# Mutational analysis of a nanobody against a bacterial carrier domain-containing protein

The target is a bacterial carrier domain-containing protein, possibly a single domain of it.

Target sequence: MTTNDWTRAQLVECVLESVRQLLAVGADFNPQSDLVAAGLDSLAVTQLMLAIEERTGIWVDESRLTPDNLRSAETLAACVYEQLADG

Starting nanobody (VHH), numbered sequentially along the chain: EVQLAESGGGLVEPGGSLRLSCAASGRGLLIVIMGWGRQAPGKQRELVATIDILEKIEYVDSVKGRFTISRDNAKNTVYLQMNSLKPEDTAVYYCNAKTYGRGRGGYESWGQGTQVTVSS

Backbone model:
């Protein structure tokens, strides 16, 4: 299986599940929920990038990790998807 | 390993301003926290300003209100705007990064330094 098999919807689910585990948020935490408001910090960003790589094989380029892209599970997943589509 | 390149130091009169820049480069890394430290002659190096990947900022008290740190994550560059400079700000200023490298783990790096001299 190559990294190009992931859909955007699957990546949203992957990121959201990782966020729920790392930030101890419940099942009703949704893809648009603000990650910083839920407790995302710089350590959690590192752990989240590791979790994404473990599940998908994708290491997100640091240049894509802006506060806007780290706002929600949906924005982060879009960032991962765009990187996957690029190459 | 991250490469850190500082620029912007120089000689300035008291009350003057300087803007420091530090560009970080490398592959397979995550630059979690960037910042600036300084070392005056005969003194220990001290961190003066930090900014993390989420743009959370900390300053030491001696520079609050005079120095402003900012970060462009897309360029992996950190800036330090230094206003109302005083002779006691004279030091070598070093870029600092706390980084996670794929296959290496977490580590801290310092740049080569840039001299800032505030002299009447």
């Amino acid at each position: 299986m190559t990294t190009n098999d992931w859909t955007r919807a699957q990546l949203v689910e992957c990121v959201l599940e990782s966020v729920r585990q790392l930030l101890a948020v419940g099942a009703d935490f949704n893809p648009q929920s603000d990650l910083v408001a839920a407790g995302l910090d710089s350590l959690a960003v590192t752990q989240l990038m590791l979790a994404i790589e473990e599940r998908t094989g994708i290491w997100v380029d640091e240049s894509r990790l802006t506060p806007d892209n780290l706002r929600s599970a949906e924005t982060l997943a879009a960032c991962v998807y765009e990187q996957l589509a690029d190459g | 390993e991250v490469q850190l390149a500082e620029s912007g130091g120089g000689l300035v009169e008291p009350g003057g301003s300087l803007r420091l820049s530090c560009a970080a480069s490398g592959r397979g890394l995550l630059i979690v926290i960037m910042g600036w430290g300084r070392q005056a002659p005969g003194k220990q190096r001290e961190l003066v300003a930090t900014i993390d990947i989420l743009e959370k900022i900390e300053y030491v008290d001696s520079v609050k209100g005079r120095f402003t740190i900012s970060r462009d994550n897309a360029k992996n560059t950190v800036y330090l705007q230094m206003n109302s400079l005083k002779p006691e700000d004279t030091a070598v200023y070093y870029c600092n990064a706390k980084t996670y490298g794929r296959g290496r783990g977490g580590y801290e790096s310092w740049g080569q330094g840039t001299q800032v001299t505030v002299s009447s």

No experiment was performed, so every structure and every effect on binding described here is a model's prediction.

## 1. Y100E+R102W

Y100E+R102W, applied to the starting design as the first reference, yields a looser predicted binder. In the reference's CDR3, Y100 lies against target T46, L50 and W59, while R102 touches target W59 and forms a salt bridge with E53. The variant cannot be placed reliably on the target. A charge on a largely nonpolar patch or the loss of the salt bridge could each be responsible, and neither mutation is kept.

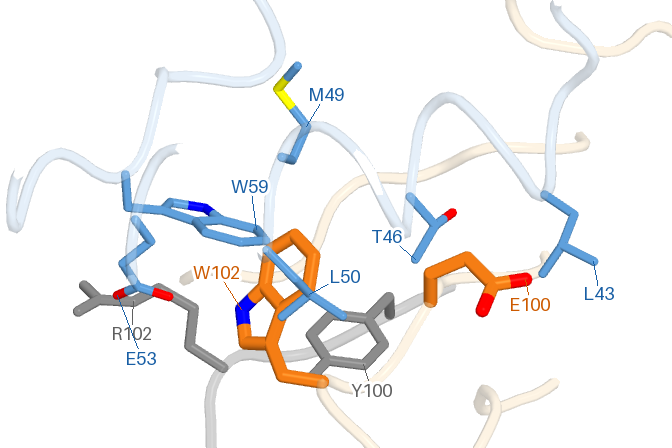
Y100E+R102W laid onto the reference pose near target T46, L50, E53 and W59, with old side chains gray, new ones orange and target residues blue. Only one of the repeated predictions is pictured each time, with dashes for its possible hydrogen bonds; the text follows the consensus of the predictions, so the two can differ.

## 2. L29I

Due to L29I, the modelled interaction is reinforced. L29 in CDR1 rests on target E62, whereas I29 only grazes target W59 and E62. These lighter contacts do not explain the gain, although a β-branched side chain might favor a useful loop shape. The variant becomes the reference.

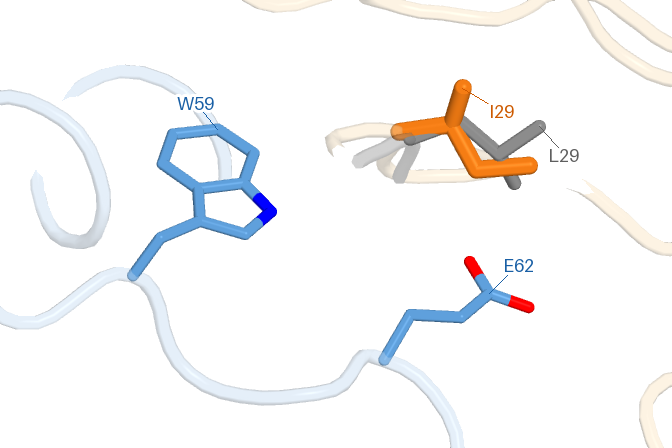
L29I beside target W59 and E62.

## 3. I29P+Y100F

In a word, the prediction for I29P+Y100F is worse. Binder P29 still brushes target E62 but no longer W59. F100, lacking the tyrosine hydroxyl, keeps target T46 and loses L50, while binder L30 gains target E62. The cost may come from proline constraining CDR1 or from reduced packing in CDR3. The reference stands.

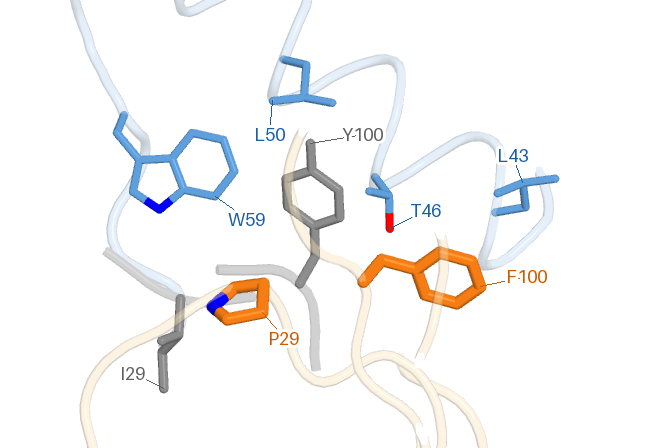
I29P+Y100F with target L43, T46, L50 and W59.

## 4. G28T+I53L

All told, the G28T+I53L variant is predicted to bind far more weakly. In the reference, G28 in CDR1 skims target W59, and I53 in CDR2 sits against target S42, V45 and L65. No dependable pose emerges for the variant. CDR1 may need glycine's flexibility, or the CDR2 contact may need isoleucine's shape. Both mutations are dropped.

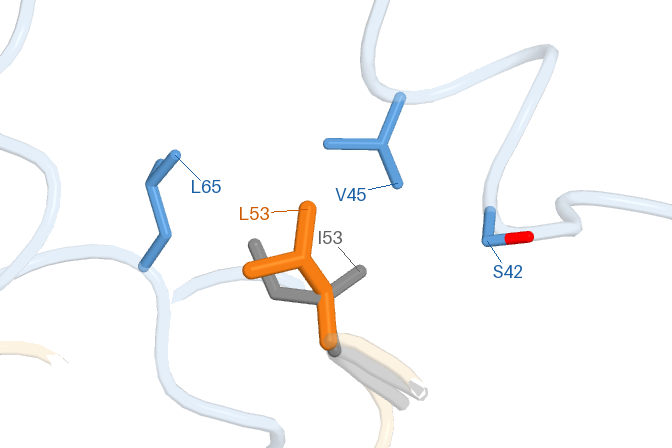
I53L beside target S42, V45 and L65.

## 5. Y100L

The computed outcome of Y100L for engagement of the target is essentially no change. Leucine keeps the contacts with target T46 and L50 and adds W59, suggesting that this patch does not require an aromatic ring. Binder L30 gains target M49 and L65, and binder V32 gains target T46, but binder I53 loses target S42 and L65. These shifts may offset one another, and the reference keeps Y100.

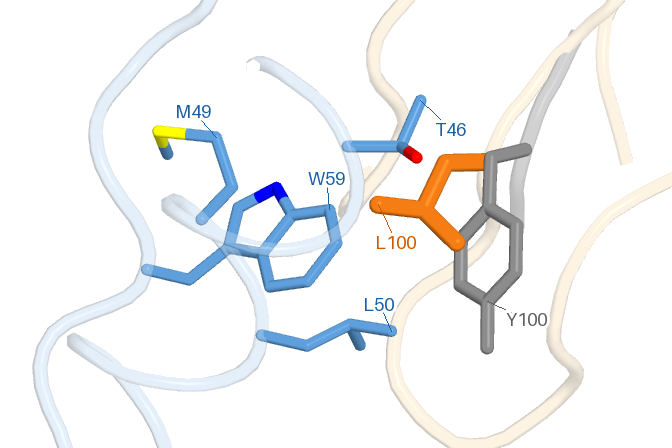
Y100L among target T46, M49, L50 and W59.

## 6. V32I

With V32I, predicted binding stays about where it is. Valine and isoleucine at this CDR1 position both rest on target S42, and the extra carbon finds no new partner. The reference keeps V32.

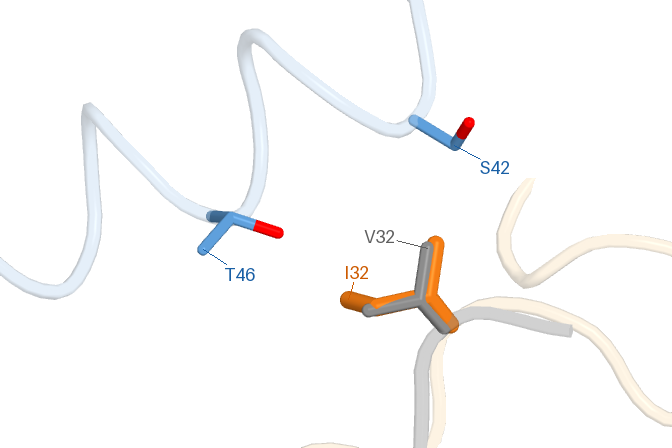
V32I near target S42 and T46.

## 7. I31N

I31N, applied to the reference, yields a tighter predicted binder. I31 in CDR1 lies against target E62 and hydrogen-bonds to it through the binder backbone. Asparagine preserves both interactions and adds a side-chain hydrogen bond. A compact polar group probably suits the neighborhood of this carboxylate better than a branched hydrocarbon does. I31N joins L29I in the reference.

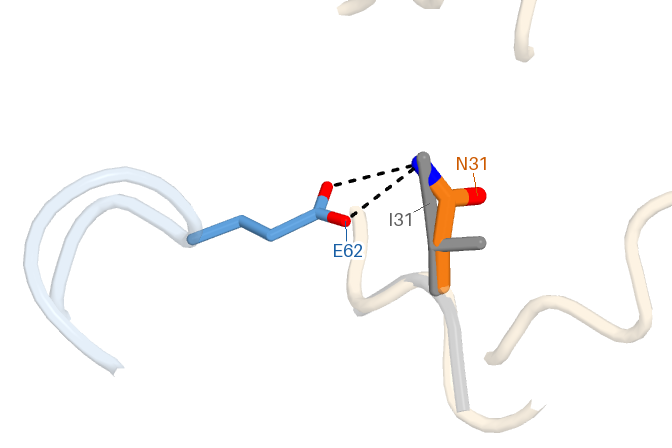
I31N beside target E62.

## 8. I53Y+Y100W

Due to I53Y+Y100W, the modelled interaction is severely undermined. Binder Y53 keeps target V45 and L65, loses S42, reaches E62 and L70, and hydrogen-bonds to the backbone of E62 and L65. Binder W100 retains target T46 but loses L50 and W59.

The added CDR2 contacts are therefore no guarantee of a better design. Either large ring may disturb the overall fit, and their effects cannot be separated here. The reference is unchanged.

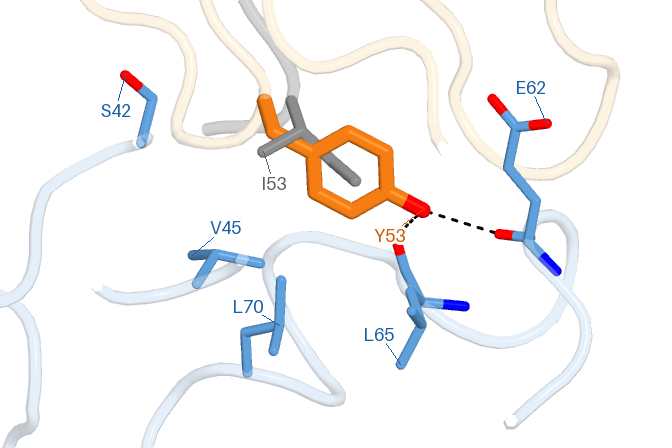
I53Y among target S42, V45, E62, L65 and L70.

## 9. L30S+R102Y

Summed up briefly, the prediction for L30S+R102Y is far worse. In the reference, L30 in CDR1 contacts target T46, while R102 lies along target W59 and E53 and pairs with the latter's charge. The variant has no reliable placement. Serine removes nonpolar surface and tyrosine cannot form the salt bridge, so either could contribute. As in variant 1, the loss accompanies an aromatic replacement of R102 without isolating it. Neither mutation is kept.

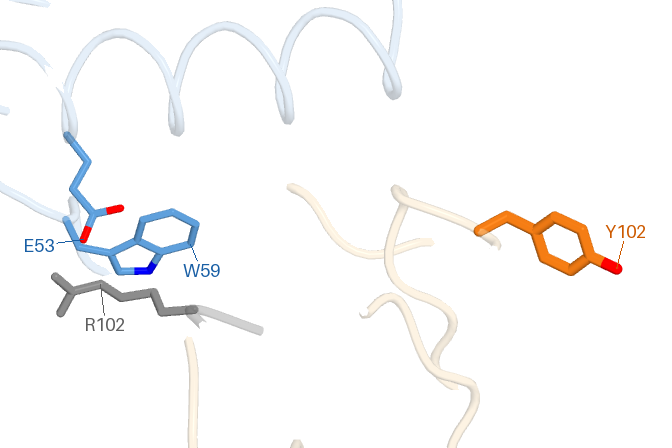
R102Y laid onto the reference pose beside target E53 and W59.

## 10. N31Y+L54I

All told, the N31Y+L54I variant is expected to bind much more weakly. Binder Y31 still touches target E62 but loses the hydrogen bonds to it. In CDR2, L54 contacts target L40, D41, V45 and L70, whereas I54 reaches only L40 and D41.

Elsewhere, binder R71 loses its salt bridge to target E62 and binder Y100 loses target W59, although binder N73 gains target T66. Crowding around E62 and shallower CDR2 packing are both plausible causes. The reference stands.

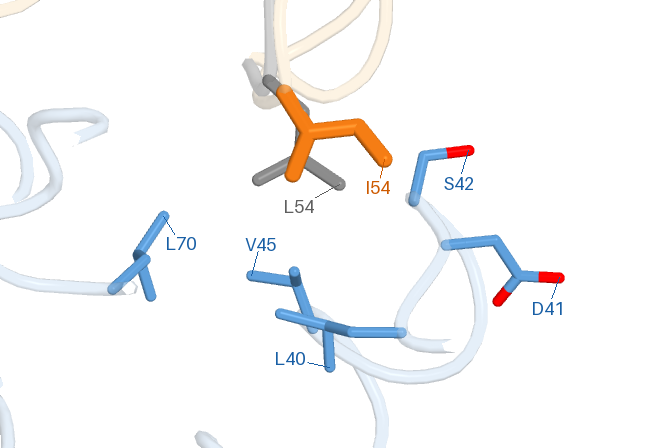
L54I among target L40, D41, S42, V45 and L70.

## 11. V32I+Y100L

The predicted outcome of V32I+Y100L for engagement of the target is an improvement. The mutated positions keep their partners: target S42 for I32, and target T46, L50 and W59 for L100. The changes occur nearby, where binder L30 leaves target T46 and gains M49, W59 and E62, and binder I53 loses target S42.

Each mutation was about neutral alone, before I31N was adopted. The gain may thus reflect joint repacking around binder L30, the presence of N31, or both. The pair is carried into the reference.

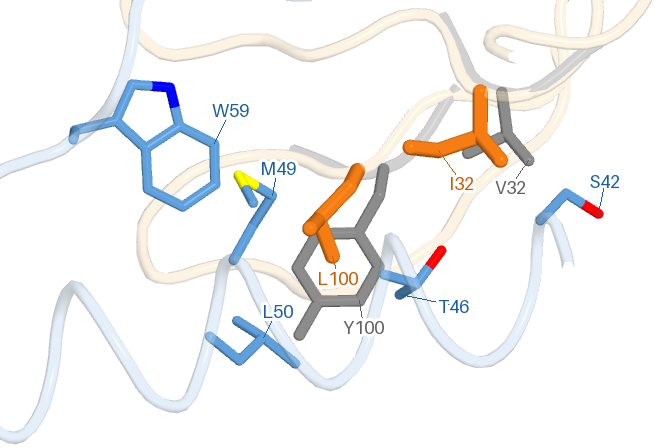
V32I+Y100L with target S42, T46, M49, L50 and W59.

## 12. L30I+G106L

With L30I+G106L, predicted binding goes up. Binder I30 covers the same target residues as L30: M49, W59, E62 and L65. In CDR3, G106 has no steady contact, whereas L106 lightly touches target T46, which binder I32 now also contacts. Snugger packing around T46 is a possible explanation, but neither mutation can be credited alone. Both enter the reference.

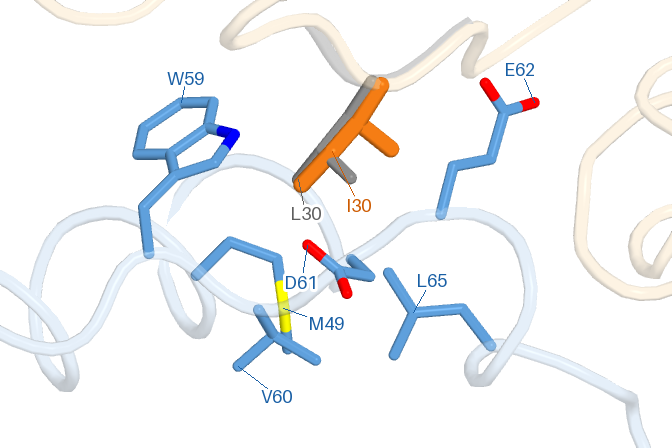
L30I against target M49, W59, E62 and L65.

## 13. N31D

N31D, applied to the reference, yields a binder predicted to be roughly equivalent. The hydrogen bonds and packing between N31 and target E62 give way to two negative charges in close proximity, while binder L54 gains target V36. Repulsion would ordinarily carry a penalty, so the contacts do not readily explain this tolerance. The reference keeps N31.

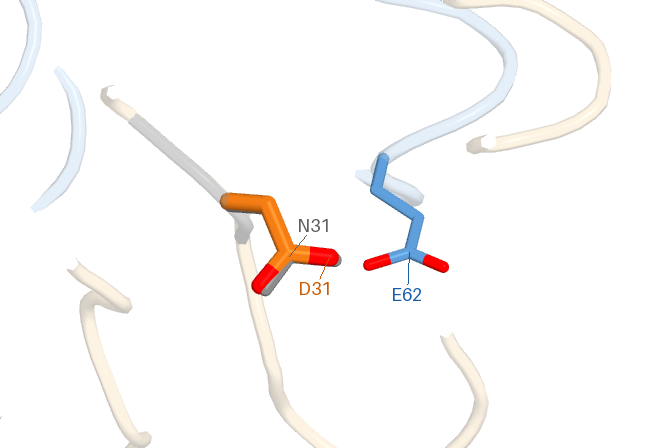
N31D beside target E62.

## 14. I32R

Due to I32R, the computed interaction is greatly undermined. Binder I32 fits against target S42 and T46, and the arginine variant finds no trustworthy pose. This single mutation isolates the position: a site that accepts valine and isoleucine probably lacks room or a suitable partner for a long, charged side chain. I32 is retained.

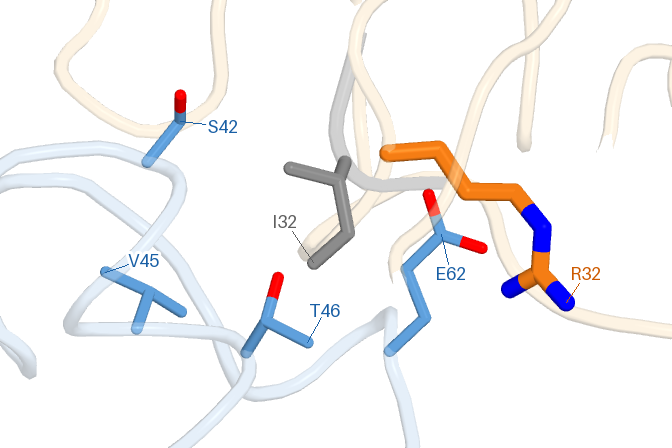
I32R laid onto the reference pose near target S42, V45, T46 and E62.

## 15. N31S

In a word, the prediction for N31S is neutral. Serine loses the hydrogen bonds to target E62 and makes only glancing contact with it. Binder N76 gains a hydrogen bond to E62, binder L54 gains target V36, and binder I32 loses target T46.

Together with N31D, this suggests that asparagine's particular hydrogen bonds are dispensable in this background, and that small size and polarity matter more. The reference is unchanged.

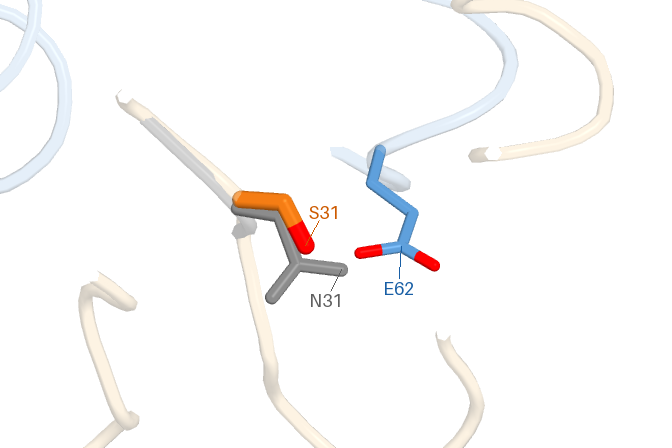
N31S beside target E62.

## 16. G28S+N31Y

All told, the G28S+N31Y variant is predicted to bind far more weakly. In the reference, G28 grazes target W59 and N31 hydrogen-bonds to target E62, but the variant's placement is too uncertain to assign contacts. Replacing G28 and introducing Y31 each accompanied a large loss earlier, also with a second mutation. Reduced loop flexibility or excess bulk beside target E62 could be responsible. Neither mutation is kept.

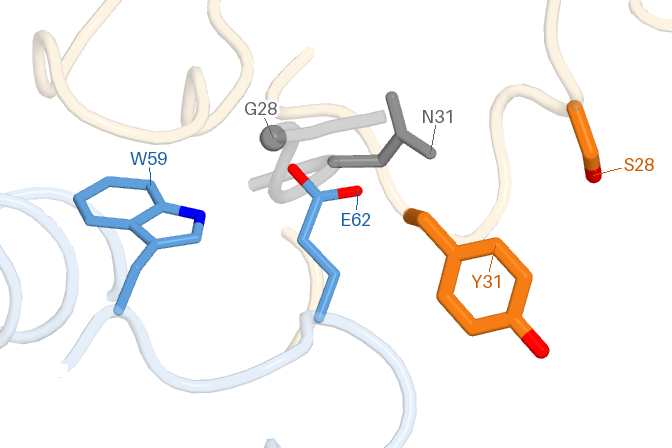
G28S+N31Y near target W59 and E62.

## Final design

The best design is variant 12, which carries L29I+L30I+I31N+V32I+Y100L+G106L relative to the start. It is predicted to bind far better than the starting nanobody, and its interface is modelled with confidence.

Final sequence: EVQLAESGGGLVEPGGSLRLSCAASGRGIINIIMGWGRQAPGKQRELVATIDILEKIEYVDSVKGRFTISRDNAKNTVYLQMNSLKPEDTAVYYCNAKTLGRGRGLYESWGQGTQVTVSS

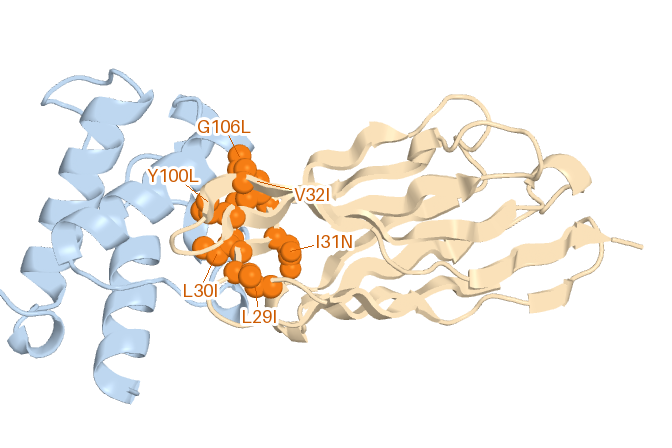
The final complex, with the target pale blue, the binder pale orange and side chains that differ from the start as orange spheres.

## What the target wants from a binder

The predictions favor medium-sized aliphatic side chains across the target's nonpolar surface. Binder I30 covers target M49, W59 and L65, binder I32 meets target S42 and T46, and binder L100 lies on target T46, L50 and W59, where tyrosine also serves. In CDR2, I53 contacts target V45 and L65, while L54 contacts target L40, D41, V45 and L70. At the periphery, isoleucine is preferred to leucine at binder position 29, and L106 is supported only together with I30.

Polar contacts complete the favored interface. Binder position 31 suits a small polar residue facing target E62, with asparagine, serine and aspartate performing similarly. In the binder framework, R71 forms a salt bridge with target E62, and N73 hydrogen-bonds to the backbone of target L65. Binder R102 pairs with target E53, rests on W59 and hydrogen-bonds to the backbone of G57.

The clearest change to avoid, by these predictions, is arginine at binder position 32. They also argue against replacing G28, I53, L54 or R102, and against proline at 29, serine at 30, tyrosine at 31, and glutamate, phenylalanine or tryptophan at 100, although that evidence comes entirely from paired mutations. Overall, they favor modest aliphatic adjustments in CDR1 and CDR3, evaluated in combination, with the CDR2 residues and the salt bridges preserved.